# Side-chain replacements in a minibinder against a SnoaL-like protein

The target is a bacterial SnoaL-like domain-containing protein.

Target sequence: MNAQEILTRSLELLENGDARGWCDLFHPDGVLEFPYAPPGWPNRFEGREAIWQHMQKFPEHLTVKFGEVTFYPTADENLAIGEFHGDGTATVSGLKLDQDYISVLHTDGEHITLYRDFWNPVKHMEALGGADAAAAIVQG

Starting binder: SERKREIVAKVAKGLDFLSMYMTPDLKAEYQRRFEEAKNGDDDPADIAALKAALIDAAARLTQ

The two are predicted to dock like this:
Amino acid sequence: MNAQEILTRSLELLENGDARGWCDLFHPDGVLEFPYAPPGWPNRFEGREAIWQHMQKFPEHLTVKFGEVTFYPTADENLAIGEFHGDGTATVSGLKLDQDYISVLHTDGEHITLYRDFWNPVKHMEALGGADAAAAIVQG
Amino acid sequence: SERKREIVAKVAKGLDFLSMYMTPDLKAEYQRRFEEAKNGDDDPADIAALKAALIDAAARLTQ
């Protein structure tokens, strides 16, 4: 699979809640980065097992639907740059995570070697909901 | 009590979600606070500590 096909497959796996399958797209030494993560949040995971330890909880806590990917041409079939919209919901609070994404994906013809996942930190913080949402959750 | 058990379940689920956005040290901090409050007596201070753990974690991650 070329990098565009691997990126498309990765979004399908997340939509299906298949975190194991998503992590298996990575090379054993593959890297996941969140370049726009707020200060203090984890922003880099080196190796497929570290990525799995981080992502295994995703399906329990987030449901997502993605729109079609707009791909920007590259000269390298092992480099994809894609823009897409995602509509997400945090299961515990019902808060929305609706935003546009840019993904920069490097592959080796089979597996992801580097996934730079660019998302909006403000939208992500809003989906967590802060102290008010937490207080509402624990209202007896 | 049933009330404490419900609050424990809600806090545990909330902290598990927020842990996706935490460093290992921060995860350990909130897990310790959660366990201490969960295993305490069923008095108002322990209920308040359970709720505070979730609220404080959410505030810290979004400020």

All structures and binding effects described here are predicted by computation, and none is an experimental measurement.

## T to L at position 23

Replacing T with L at binder position 23 puts the variant ahead in the prediction, and it becomes the working design. In this loop, T23 only grazes target G40 and P42, whereas L23 rests against both and against W41. The larger, nonpolar side chain probably covers this patch better.

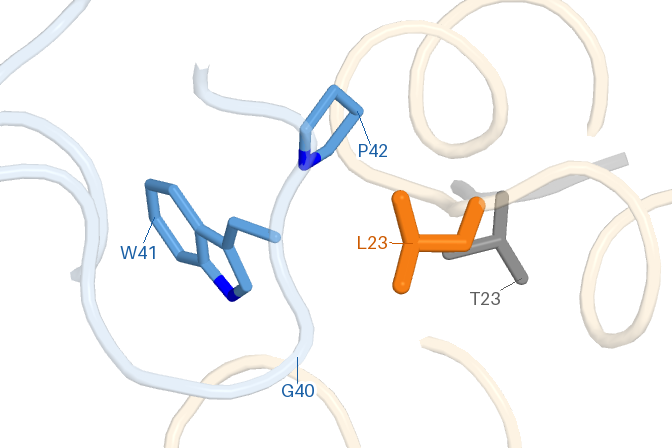
T to L at position 23, with the old side chain in gray, the new one in orange and target G40, W41 and P42 in blue. The close-ups each come from a single predicted structure, whose polar contacts are dashed; only those that persist from model to model count as bonds in the text.

## L to I at position 23, L to K at positions 54 and 61

This variant comes out far behind in the prediction and is dropped. It has no reliable placement on the target. In the working design, L54 and L61 of helix 3 meet nonpolar target residues, including I137 and L128 respectively. Charged lysines may suit that surface poorly, but their effects cannot be separated from the loop replacement.

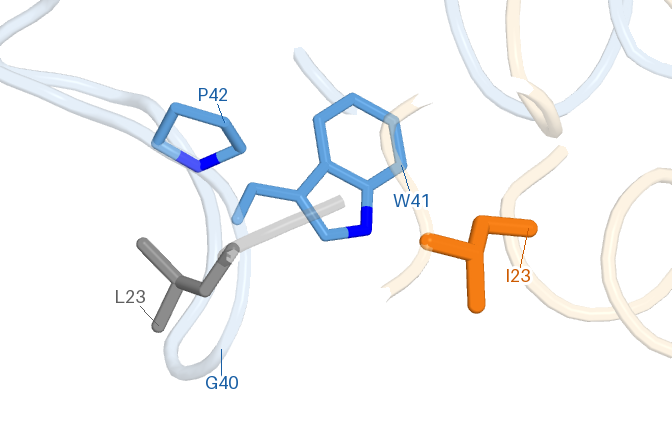
L to I at position 23 beside target G40, W41 and P42, with the variant overlaid on the earlier pose.

## K to G at position 10, K to R at 13, L to T at 23

Together these replacements fall far behind in the prediction and are not kept. In helix 1, binder K10 lies against target I137 and K13 against target V92, but G10 and R13 make only faint contact. Restoring T23 also gives up the leucine's loop packing. Any of these losses could contribute.

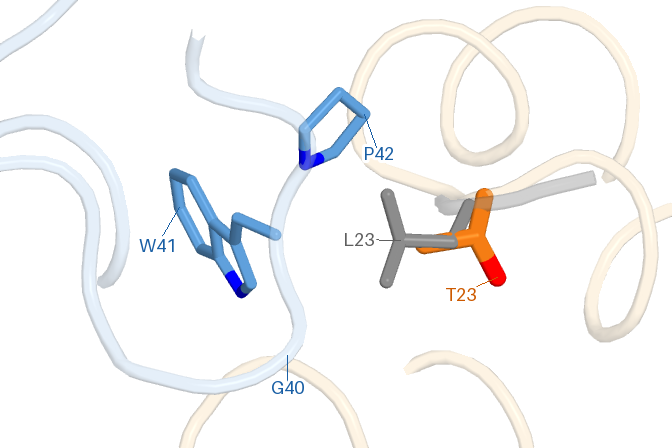
L to T at position 23 beside target G40, W41 and P42.

## M to Y at position 20, K to Y at 51, A to S at 58

The prediction puts this combination far behind, so the working design stands. Binder M20 in helix 1 normally meets target F58 and H61, while K51 and A58 in helix 3 meet target V138 and G130. Larger side chains might crowd these sites, but no dependable complex emerges to show it.

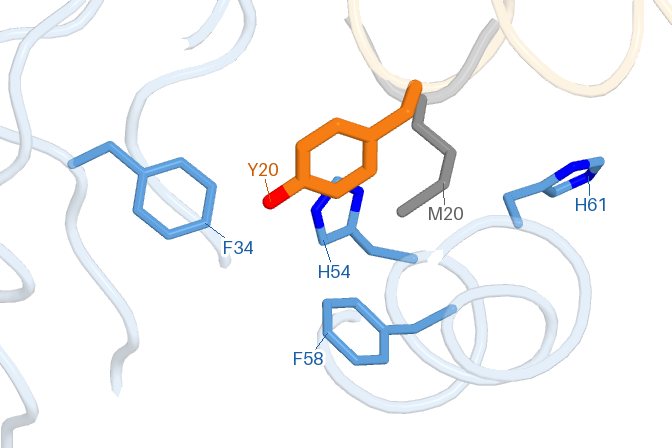
M to Y at position 20, overlaid on the earlier pose near target F34, H54, F58 and H61.

## A to E at position 9

This variant comes out about level in the prediction and is not adopted. Neither side chain at this helix 1 position keeps contact with the target. Binder K13 loses its packing against target V92, apparently at little cost.

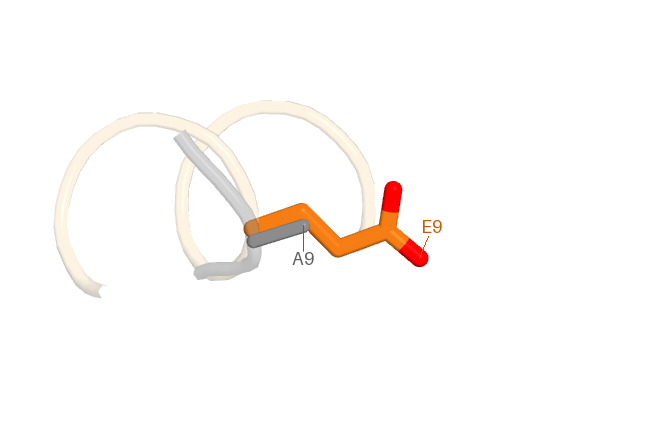
A to E at position 9, with no target residue near enough to draw.

## Y to P at position 21

With proline here, the variant lands far behind in the prediction and is discarded. Binder Y21 sits against target W41, H124 and L128 and forms a hydrogen bond to H124. Proline has neither the aromatic ring nor the hydroxyl and may distort the end of helix 1, which could explain why no convincing bound arrangement is found.

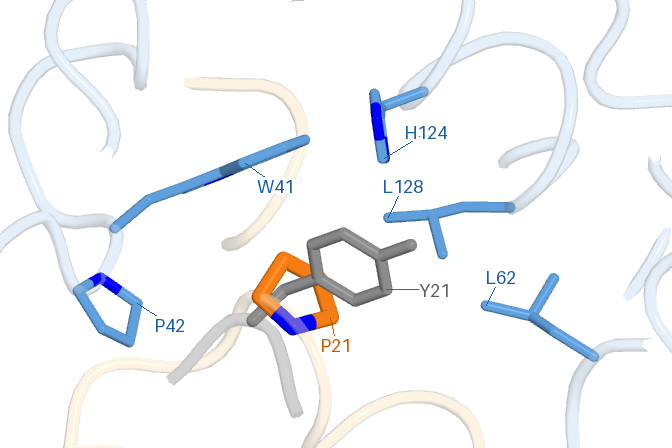
Y to P at position 21, overlaid on the earlier pose near target W41, H124 and L128.

## F to H at position 17

Histidine comes out behind in the prediction, so F17 stays. From helix 1, the phenylalanine reaches target H61, L62, A90 and L128. H17 meets only target H61 and V92, and binder L23 also loses contact with target G40 and W41. A smaller, more polar ring seems a poorer match for this largely hydrophobic pocket.

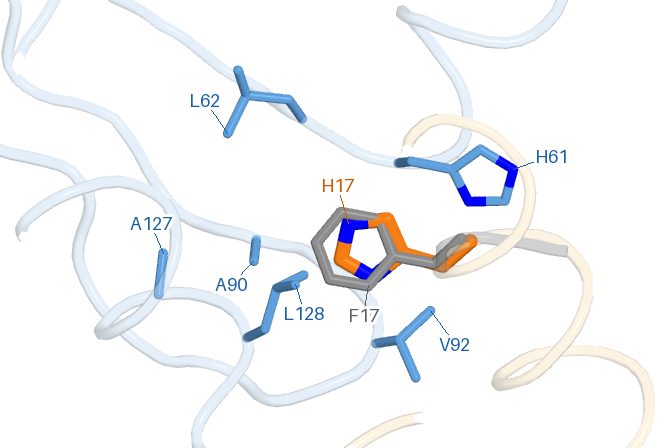
F to H at position 17 among target H61, L62, A90, V92 and L128.

## F to Y at position 17

This variant also finishes behind in the prediction and is set aside. Binder Y17 retains target H61, A90 and L128 and adds V92, but loses L62. The pocket may be unable to accept the hydroxyl without shifting the ring.

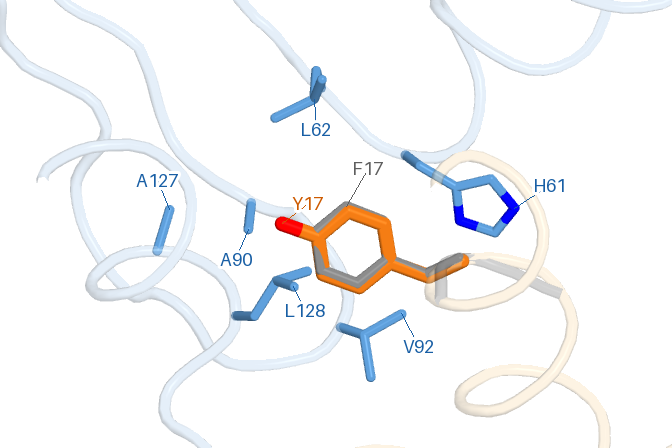
F to Y at position 17 among target H61, L62, A90, V92 and L128.

## D to P at position 41

The prediction is essentially unchanged, and the working design keeps D41. Neither residue in this binder loop makes lasting contact with the target, which is consistent with the neutral result.

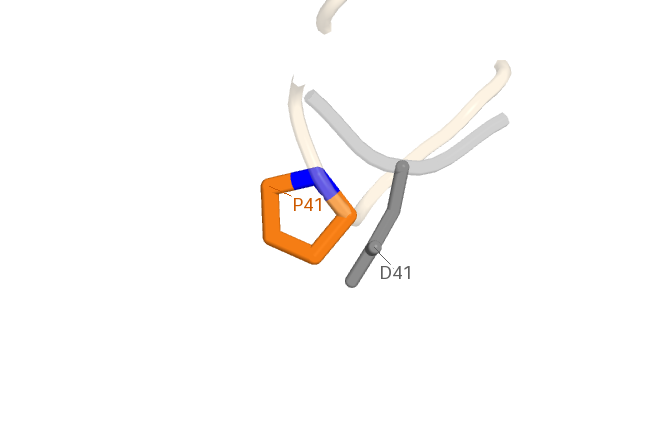
D to P at position 41, with no target residue within drawing range.

## L to S at position 54

Serine leaves the variant far behind in the prediction and is not retained. Binder L54 lies against target A134 and I137, whereas the serine variant cannot be positioned with confidence. A small polar side chain probably deprives helix 3 of a hydrophobic anchor.

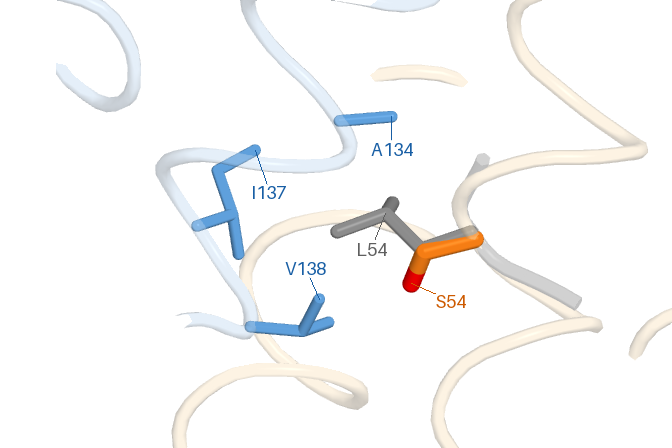
L to S at position 54 near target A134, I137 and V138.

## K to R at position 51

The arginine variant comes out behind in the prediction, and K51 remains in helix 3. Both side chains touch target V138, and R51 adds hydrogen bonds to the target backbone at V138 and G140. The contacts do not explain the result: extra hydrogen bonds need not improve predicted binding.

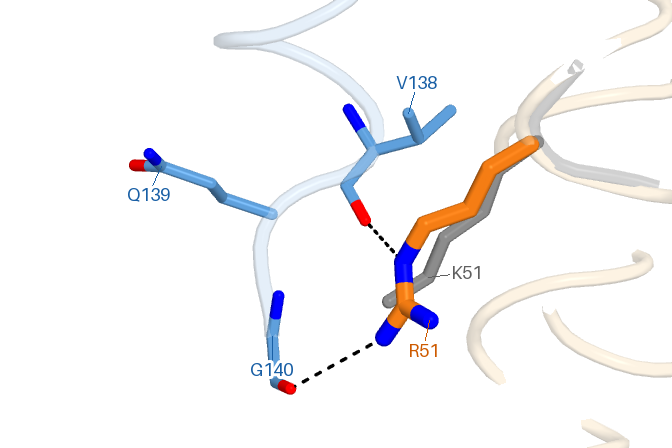
K to R at position 51 beside target V138, Q139 and G140.

## K to S at position 10

This replacement falls behind in the prediction and is left out. Binder K10 leans on target I137, which S10 scarcely reaches. Lysine's long hydrocarbon stem probably supplies packing that neither serine nor the earlier glycine can offer.

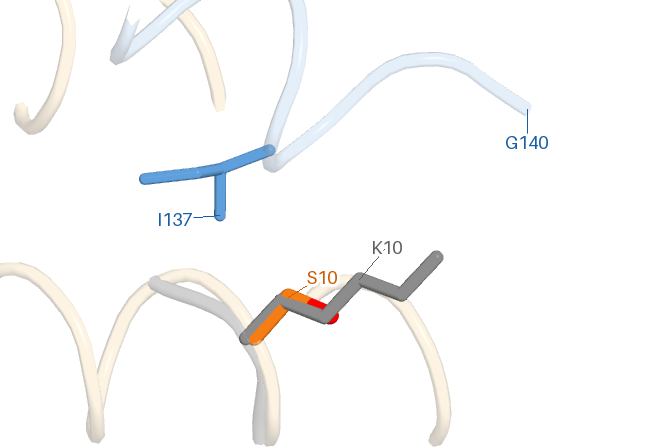
K to S at position 10 near target I137 and G140.

## A to H at position 58, L to S at 61, T to Q at 62

The combined variant ends far behind in the prediction and is rejected. At this end of helix 3, the working design's A58 meets target G130, L61 meets target L128, and T62 meets both along with target M125. Binder L61 also makes a backbone hydrogen bond to target W41. Crowding and lost hydrophobic contact are both plausible causes, but the variant yields no trustworthy complex and no replacement is tested alone.

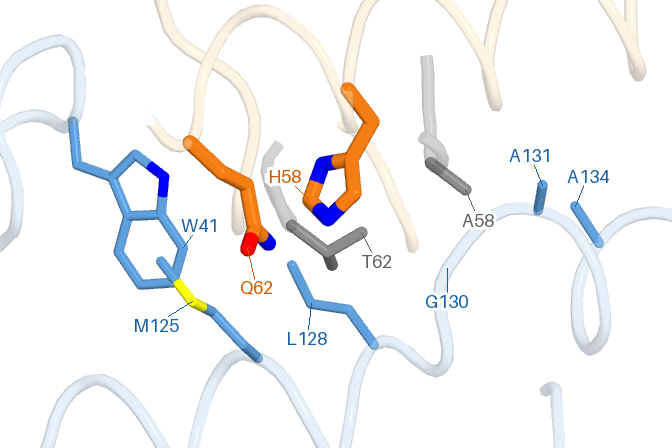
T to Q at position 62 and A to H at position 58, overlaid on the earlier pose near target M125, L128, G130 and A134.

## V to A at position 11

The prediction places this variant far behind, so V11 is kept. Both side chains only brush the target around V138. Elsewhere, however, binder K13, L54 and T62 lose their respective contacts with target V92, A134 and G130. This suggests that V11, in helix 1, helps hold the binding helices in position.

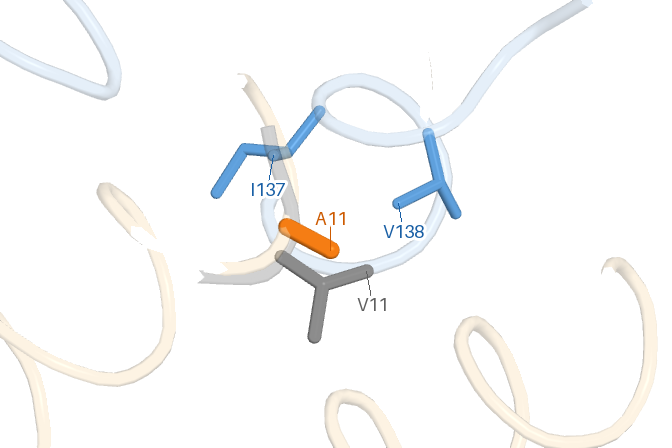
V to A at position 11 near target I137 and V138.

## L to Y at position 54

Tyrosine comes out ahead in the prediction and joins the working design. Binder Y54 preserves the contacts with target A134 and I137 and extends to V138, which binder K10 now also meets. Taken with the serine result, this suggests that the site rewards a broad hydrophobic face.

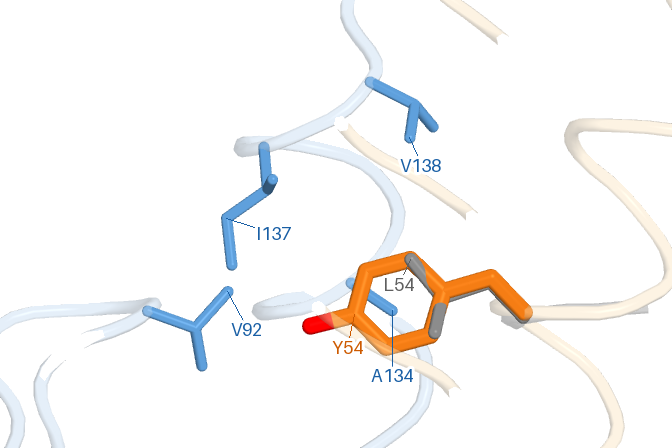
L to Y at position 54 near target V92, A134, I137 and V138.

## F to V at position 17

Against the updated working design, valine comes out far behind in the prediction and is dropped. Binder V17 keeps target H61 and V92 but loses L62, A90 and L128, and binder L61 also parts from target L128. The short, branched side chain probably leaves the pocket underfilled despite being nonpolar.

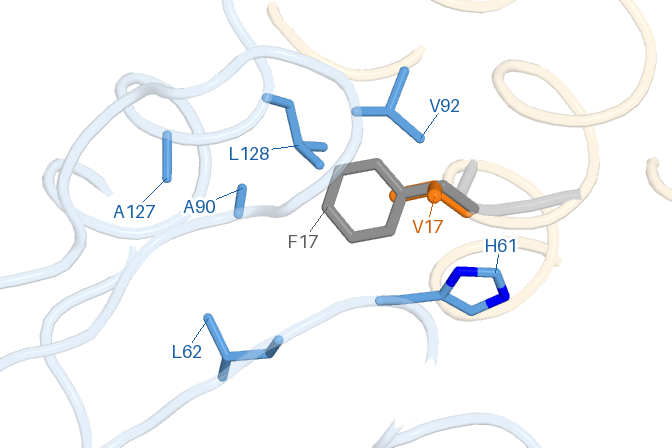
F to V at position 17 among target H61, L62, A90, V92 and L128.

## L to M at position 26, A to E at 48, A to D at 59

This variant moves ahead in the prediction and becomes the working design. Position 26 in helix 2 and position 48 in helix 3 have no persistent target contact before or after. Binder A59, also in helix 3, only skims target G130 and A131, whereas D59 settles against A131. That contact may help, but so might changes within the binder, and no single replacement can be credited.

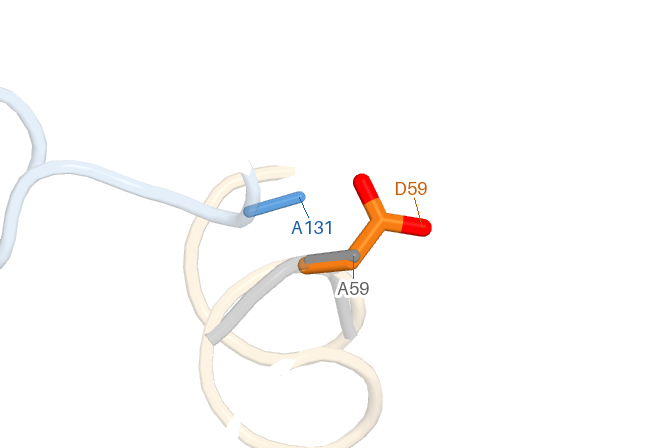
A to D at position 59 beside target A131.

## The final design and what the target wants

The best design overall is this last variant, far ahead of the start in the prediction. It carries T to L at position 23, L to M at 26, A to E at 48, L to Y at 54 and A to D at 59, and its interface is modelled with confidence.

Final binder: SERKREIVAKVAKGLDFLSMYMLPDMKAEYQRRFEEAKNGDDDPADIEALKAAYIDAADRLTQ

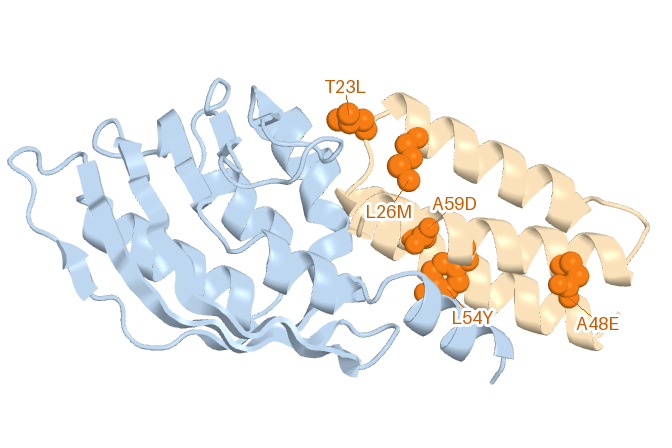
The final complex, with the target in pale blue, the binder in pale orange and side chains that differ from the start as orange spheres.

The predictions favor a largely hydrophobic interface built from binder helix 1, the following loop and helix 3. Phenylalanine is the preferred residue tried at position 17, in the pocket around target L62 and L128. They also favor Y21 against target W41 and H124, L23 over the target loop from G40 to P42, and a large side chain such as Y54 against target A134, I137 and V138.

Around these anchors, the predictions favor lysine at binder positions 10 and 51 and valine at 11. Binder M20, A58, L61 and T62 appear worth keeping, though they are changed only in combinations. Binder L18 and I55 add nonpolar contacts and D16 forms a salt bridge with target K57, but these are untested.

The changes to avoid, by these predictions, are a smaller or more polar side chain at binder position 17, 23 or 54, proline at 21, arginine at 51, and a shorter side chain at 10 or 11.